Engineer: A glutamate on a helix of the ribonuclease VapC anchors this site, with both chains of my antibody Fv reaching for it.

The target is: MVIDTSSLICILLGEPEAEQYAQRLAESEINVMSAVTWLETLLVITARRGDVGRESLAELLDLVGIVIVPVDAELAQIAYRAWLTYGKGRHPAGLNFGDCFSYALAKHRHEPLLFKGNDFSQTDILMTS

The starting Fv is: VH: QVQLQESGPGLVKPSETLSLTCTVSGFFSNNDPWHWVRQAPGKGLEWLGVIYFLGITKYNTPFTSRLTISVDTSKNQFSLKLSSVTAADTAVYYCARSSDLYFDHWGQGTLVTVSS VL: EIVLTQSPDFQSVTPKEKVTITCRASQSVGTNLHWYQQKPDQSPKLLIKHTSTLVSGIPSRFSGSGSGTDFTLTINSLEAEDAATYYCQQQTNGLPTFGQGTKLEIK

Structure prediction before any mutation:
Amino acid sequence: MVIDTSSLICILLGEPEAEQYAQRLAESEINVMSAVTWLETLLVITARRGDVGRESLAELLDLVGIVIVPVDAELAQIAYRAWLTYGKGRHPAGLNFGDCFSYALAKHRHEPLLFKGNDFSQTDILMTS
Amino acid sequence: QVQLQESGPGLVKPSETLSLTCTVSGFFSNNDPWHWVRQAPGKGLEWLGVIYFLGITKYNTPFTSRLTISVDTSKNQFSLKLSSVTAADTAVYYCARSSDLYFDHWGQGTLVTVSS
Amino acid sequence: EIVLTQSPDFQSVTPKEKVTITCRASQSVGTNLHWYQQKPDQSPKLLIKHTSTLVSGIPSRFSGSGSGTDFTLTINSLEAEDAATYYCQQQTNGLPTFGQGTKLEIK
């Protein structure tokens, strides 16, 4: 299962849906995210919670066993095509820079994406059930 | 200031279920990892499992079939159930919180004896 | 599973002496190696996190060093109150493990 920043922020900030997202992570045998998605999550949680947020993210990644996937030129090309189709200012899905890499990894691996919000639901991405 | 306190029966009969509760006072966050660790008399520390983010559990491999960890957010409590106990399960049981891969808070510990 | 092996298991030491305890990991843990003190009938107390970072309130006679697989806890000028059992700990892939412990006694 591919993990978007929105899912991890939901859990780390204790949003109303956090338990649901935490359960989906626990049920999945393999959880991955791109290095870009990891950086985006670091930036967001550090801005919201400082070092405490960064420390909580490190603990979460280790406890769940989320694997960070490097970004190569092939993944970047898939992200570019995602932006052409669903990008901010081009489509109601409005995918930003980081979203395109979550999308690209999920498409490249042919795996569902775990996310929160409306952006990815307006794309052709496989969603978790 | 976070404080953890174990509670439960000090004596459990063989083959029965050991049940403990950890009550957290002060700051309680459902996003923090909450652990159980035990120590047999005169022995080292043994990690049992963790509950985090309101439902994710992970158990040490020898205990996966016997151990259940749960949380009650309305009471700021998390609990341990260890089924089918034997004398080998006699230990001091600690609840603990982790942060950034280390344990920063520990309960005082409670001795549980498994005996007829 | 990452096994942590401490050395020695037991040491009887004179006050004011320097004490060195080692912890060896079966695989690299980077700098994610932590040290605890446990006195009789007490819970463990965190001394040092991430190899060398001294926890607030811990006396400066405690220090840690190492990386990868080989780590050291040092007590400079041992005091009587340092009689305790010391544990190293790591966590990798959501599985914490502890060393077997090193018991220090004061002569």

Analyst: That is target Glu59, which lies near acidic Glu55 and Asp62 and hydrophobic Leu60 and Leu63. HC and LC mark the antibody's heavy and light chains, each numbered sequentially. All structures and outcomes here are computed predictions, untested by experiment.

Engineer: What's the verdict on LC N93H?

Analyst: Unfavourable, with weaker predicted binding. LC Asn93 in CDR-L3 hydrogen-bonds to target Asp62 through its backbone. Histidine could in principle do likewise, but the variant has no reliable pose, so the cause is unclear.

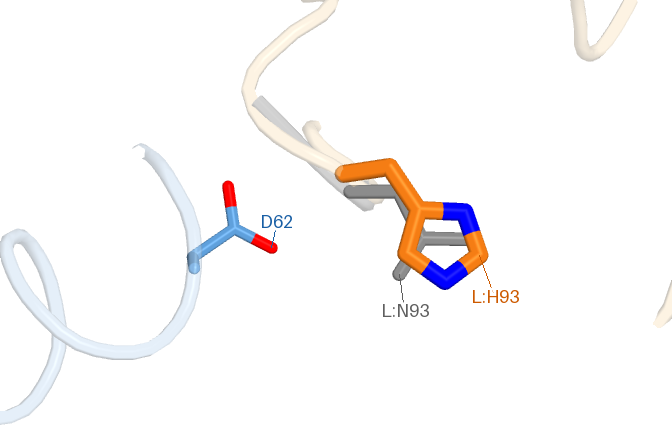
LC N93H beside target Asp62, with the old side chain gray, the new one orange and the target blue. In every panel, a dashed line is a polar contact in that particular model; the text goes by what most predictions agree on, which may be fewer bonds.

Engineer: What happens to binding with LC G94A?

Analyst: It probably deteriorates. The backbone of LC Gly94 hydrogen-bonds to both the backbone and side chain of target Asp62. The alanine variant cannot be placed confidently, but such a close approach may leave little room for a methyl group.

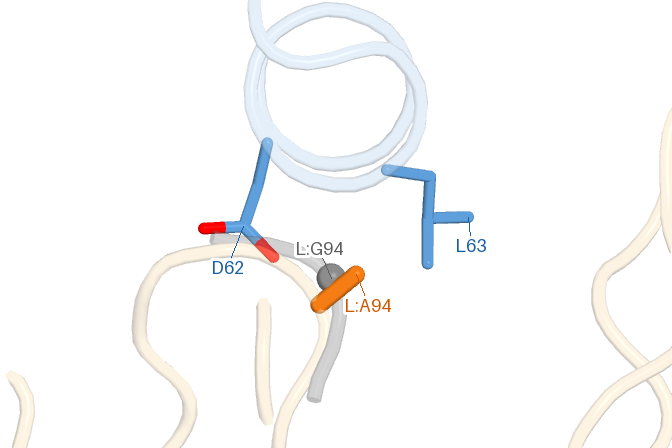
LC G94A with target Asp62 and Leu63.

Engineer: Would ordering HC K58I/L101Y give me a better binder?

Analyst: No, a far worse one is predicted. HC Lys58 hydrogen-bonds to the backbone of target Leu63, which isoleucine's side chain cannot do. HC Leu101 rests against target Asp62 and bonds through its backbone to Glu59. The new arrangement is uncertain, and neither substitution can be blamed alone.

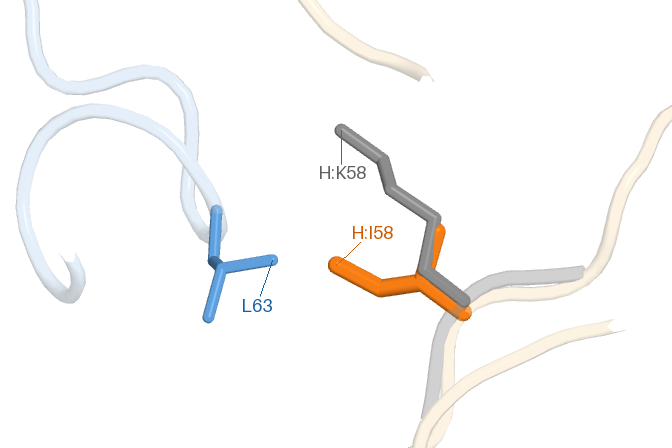
HC K58I near target Leu63, with the variant laid onto the earlier pose.

Engineer: What is the expected effect of HC L54D/D100I?

Analyst: It is expected to diminish binding greatly. HC Leu54 lies against target Glu19, where aspartate might be repelled. HC Asp100 contacts target Glu55 despite their like charges, and its backbone bonds to Glu59. Isoleucine removes that charge, but this trial gives no dependable structure and cannot separate the two effects.

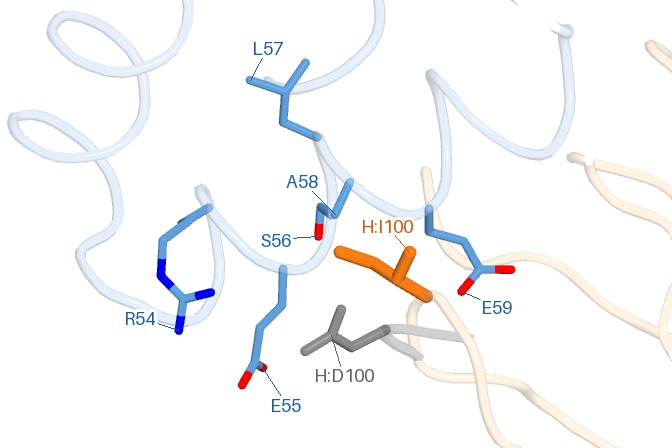
HC D100I, laid onto the earlier pose, along target Arg54 to Glu59.

Engineer: Does LC G94M leave binding intact?

Analyst: No, it severely impairs predicted binding, and no clear pose emerges. Methionine fares worse than alanine, which suggests that bulk here obstructs the backbone's approach to target Asp62.

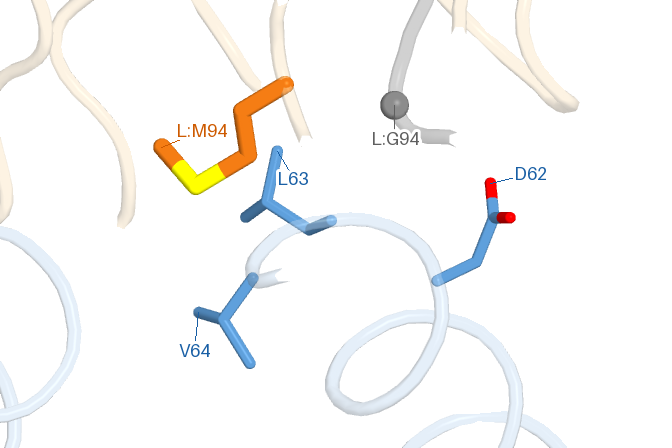
LC G94M with target Asp62, Leu63 and Val64.

Engineer: What's the verdict on HC S99R?

Analyst: Strongly favourable: predicted binding improves greatly, and this becomes the parent sequence for subsequent comparison. HC Ser99 in CDR-H3 only grazes target Glu55 and Glu59. Arginine brushes those and Val52, while LC Gln91 loses its hydrogen bond to target Glu59. A positive charge may suit this acidic patch, but such light contacts don't explain the size of the gain.

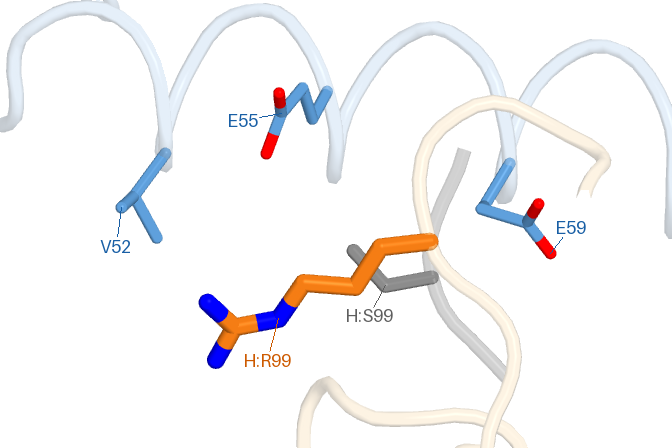
HC S99R with target Val52, Glu55 and Glu59.

Engineer: What happens when the binder carries HC D100P?

Analyst: Binding probably deteriorates. In the parent sequence, HC Asp100 forms a salt bridge with target Arg54. Proline still touches target Glu55, but losing the bridge seems to outweigh any relief from repulsion.

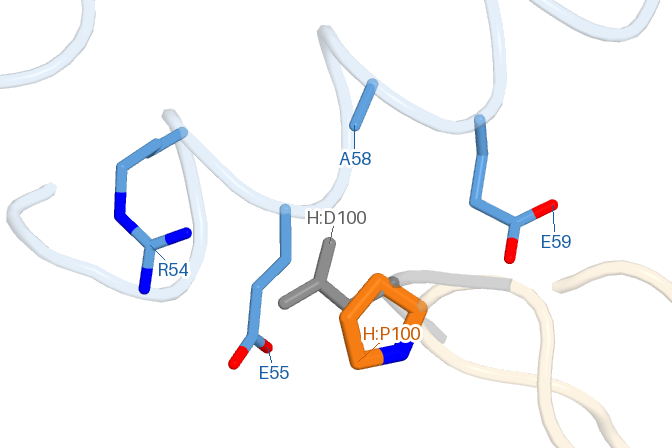
HC D100P with target Arg54, Glu55, Ala58 and Glu59.

Engineer: Would HC L54Y give me a better binder than I have now?

Analyst: Yes, a better one by prediction, and it joins the parent sequence. HC Leu54 in CDR-H2 now hardly reaches target Glu19. Tyrosine lies against target Ala18 and Glu19 and hydrogen-bonds to the backbone of Ile11, so its reach and polar tip plausibly help. LC Gln91 also regains its bond to target Glu59.

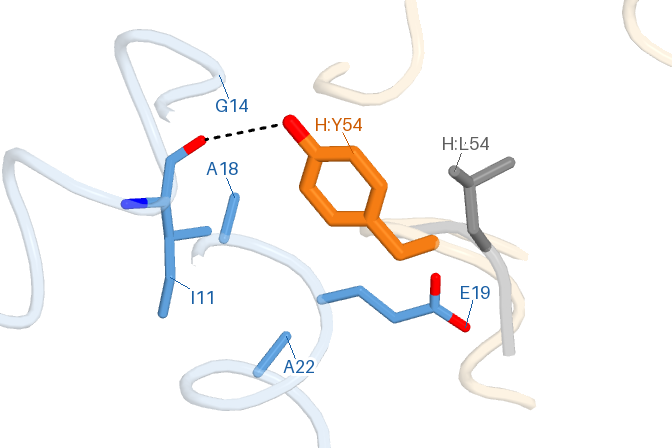
HC L54Y with target Ile11, Ala18 and Glu19.

Engineer: In short, what should I expect from HC R99W?

Analyst: Expect sharply diminished binding. HC Arg99 now bonds through its backbone to target Glu59. Tryptophan trades that for packing against target Val52 and Glu55 and a hydrogen bond to Glu55. At target Leu63, HC Tyr52 gains a bond to the backbone while HC Lys58 loses its packing. The bulky ring may shift the loop away from its hold on target Glu59.

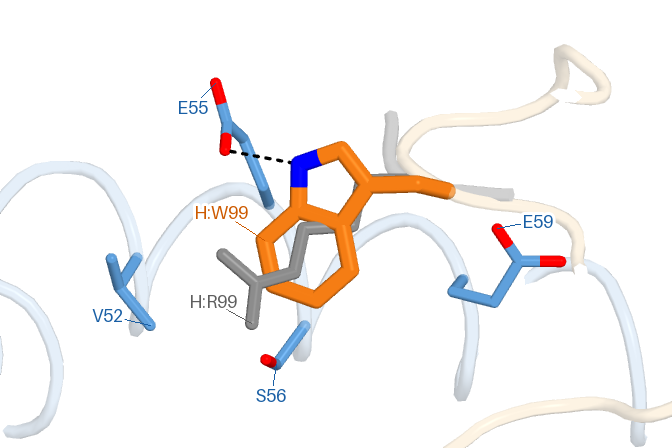
HC R99W with target Val52, Glu55, Ser56 and Glu59.

Engineer: Does LC Q91H leave binding intact?

Analyst: No, it impairs modelled binding. LC Gln91 hydrogen-bonds to both target Glu59 and Asp62, whereas histidine keeps only Asp62. The flexible amide seems better at spanning the pair, and a new bond from the HC Tyr54 backbone to target Gln23 doesn't compensate.

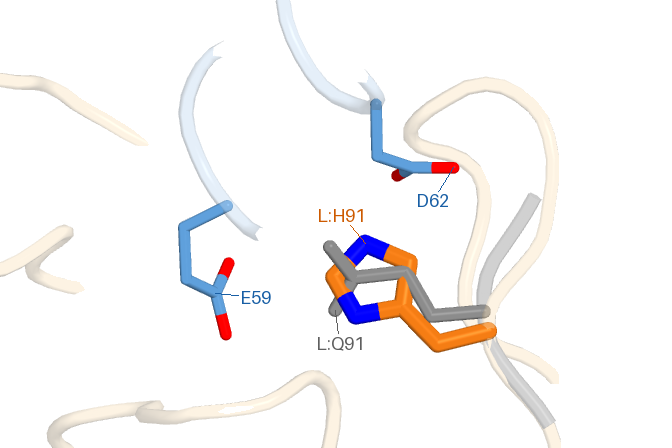
LC Q91H with target Glu59 and Asp62.

Engineer: What's the verdict on HC D100Y?

Analyst: Unfavourable, with much weaker computed binding. Like proline, tyrosine keeps contact with target Glu55 but gives up the salt bridge to Arg54. Packing of HC Lys58 against target Leu63 and of HC Leu101 against target Glu59 also disappears, which may explain the larger loss.

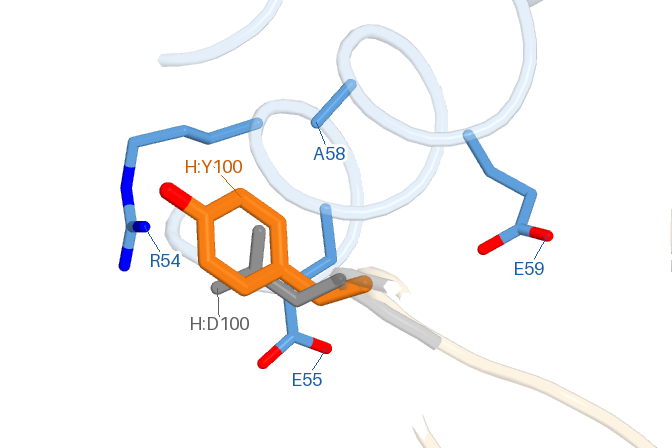
HC D100Y with target Arg54, Glu55, Ala58 and Glu59.

Engineer: What happens to binding with HC R99N?

Analyst: It probably stays level, and the parent sequence keeps arginine. Asparagine exchanges the backbone bond to target Glu59 for a hydrogen bond to Glu55, and HC Phe53 replaces HC Lys58 in packing against target Leu63. Neither the positive charge nor that backbone bond appears essential, so bulk is the likelier problem with tryptophan.

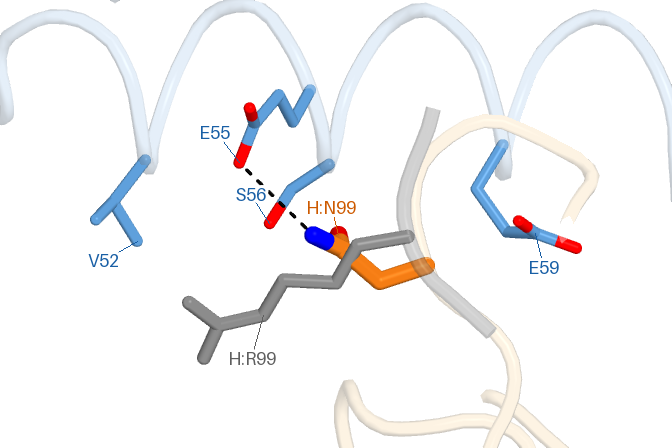
HC R99N with target Val52, Glu55, Ser56 and Glu59.

Engineer: Would ordering HC Y52K give me a better binder?

Analyst: No, the prediction is a far worse one. HC Tyr52 sits against target Leu63. The lysine variant has no trustworthy pose, but burying a charge beside that leucine could be costly.

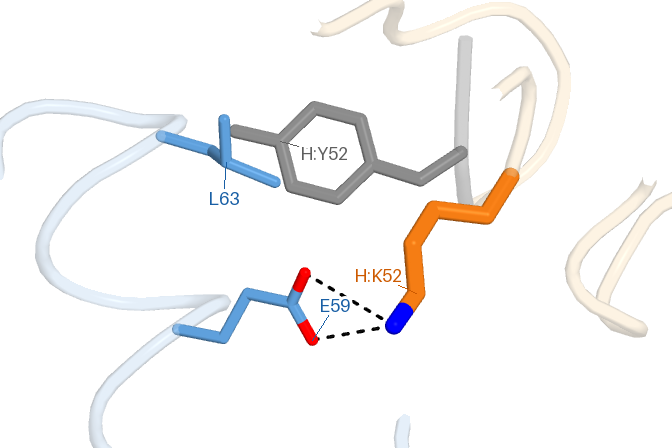
HC Y52K with target Glu59 and Leu63.

Engineer: What is the expected effect of HC L101R?

Analyst: Essentially none is expected, so leucine stays. Arginine preserves the backbone bond to target Glu59 and the contact with Asp62, though it no longer packs against Glu59. HC Tyr102 gains a hydrogen bond to target Glu55, while HC Lys58 loses packing with target Leu63. The backbone may matter more here than the side chain.

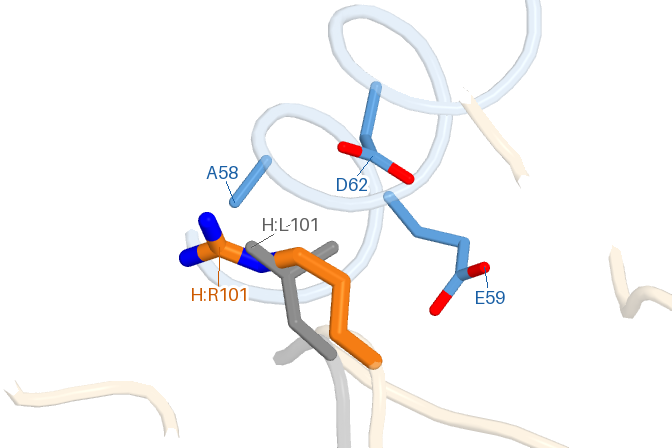
HC L101R with target Ala58, Glu59 and Asp62.

Engineer: Does HC Y52A/LC T51A leave binding intact?

Analyst: Yes, and it is predicted to improve it, so both enter the parent sequence. HC Ala52 only skims target Leu63, and neighbouring HC Phe53 now settles against that leucine. Alanine may make room without introducing lysine's charge. LC position 51 in CDR-L2 has no stable target contact before or after, but the trial isolates neither substitution.

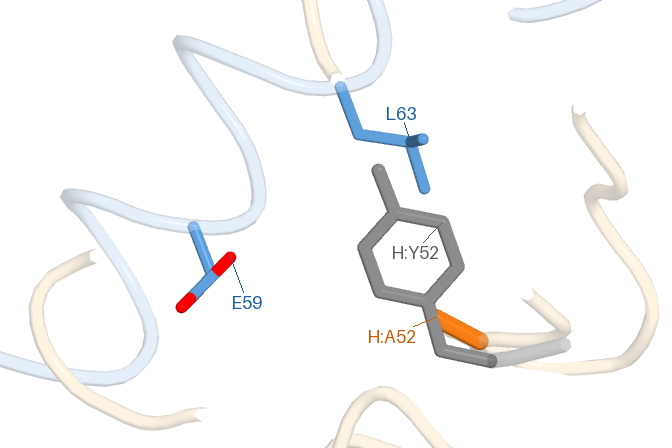
HC Y52A with target Glu59 and Leu63.

Engineer: What's the verdict on HC S98Y?

Analyst: Unfavourable, with far weaker predicted binding. HC Ser98 hydrogen-bonds to target Glu59, which tyrosine scarcely contacts. The backbone bond to that glutamate passes from HC Arg99 to HC Asp100, which loses its salt bridge to target Arg54. HC Lys58 also loses its bond to target Leu63. The ring is probably too large for serine's place.

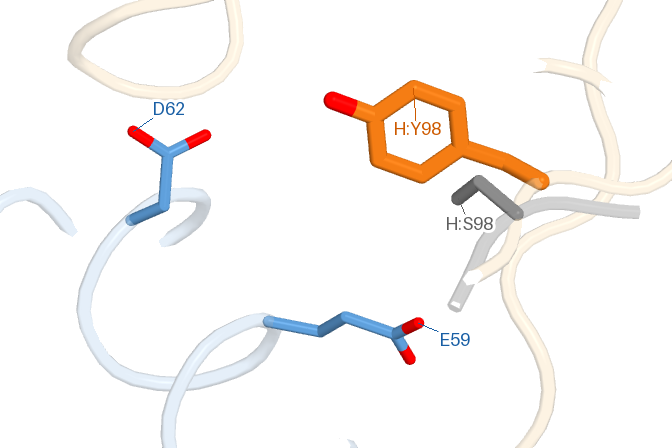
HC S98Y with target Glu59 and Asp62.

Engineer: Which design ranks highest overall?

Analyst: The one carrying HC Y52A/L54Y/S99R and LC T51A. It is predicted to bind far better than the start, with a confidently modelled interface.

Its sequence is: VH: QVQLQESGPGLVKPSETLSLTCTVSGFFSNNDPWHWVRQAPGKGLEWLGVIAFYGITKYNTPFTSRLTISVDTSKNQFSLKLSSVTAADTAVYYCARSRDLYFDHWGQGTLVTVSS VL: EIVLTQSPDFQSVTPKEKVTITCRASQSVGTNLHWYQQKPDQSPKLLIKHASTLVSGIPSRFSGSGSGTDFTLTINSLEAEDAATYYCQQQTNGLPTFGQGTKLEIK

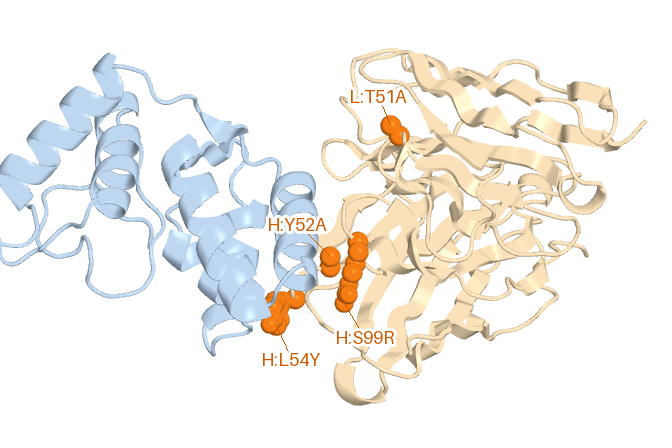
The whole complex, with the target pale blue, the binder pale orange, and HC Y52A/L54Y/S99R and LC T51A as orange spheres.

Engineer: So what does this target want from a binder?

Analyst: The predictions favour close hydrogen bonding around target Glu59 and Asp62. That means a small hydroxyl side chain at HC 98, glutamine at LC 91 spanning both acids, and backbone bonds from HC 101, LC Asn93 and LC Gly94. Aspartate at HC 100 pairs with target Arg54. Arginine or asparagine suits HC 99, and leucine or arginine suits HC 101.

In CDR-H2, they favour HC Phe53 against target Leu60 and Leu63, HC Tyr54 reaching target Ile11, Ala18 and Glu19, and HC Lys58 bonding to the backbone of target Leu63. Alanine serves at HC 52, at least alongside LC T51A.

They argue against large rings at HC 98, 99 or 100, proline at HC 100, lysine at HC 52, histidine at LC 91 or 93, and added bulk at LC Gly94.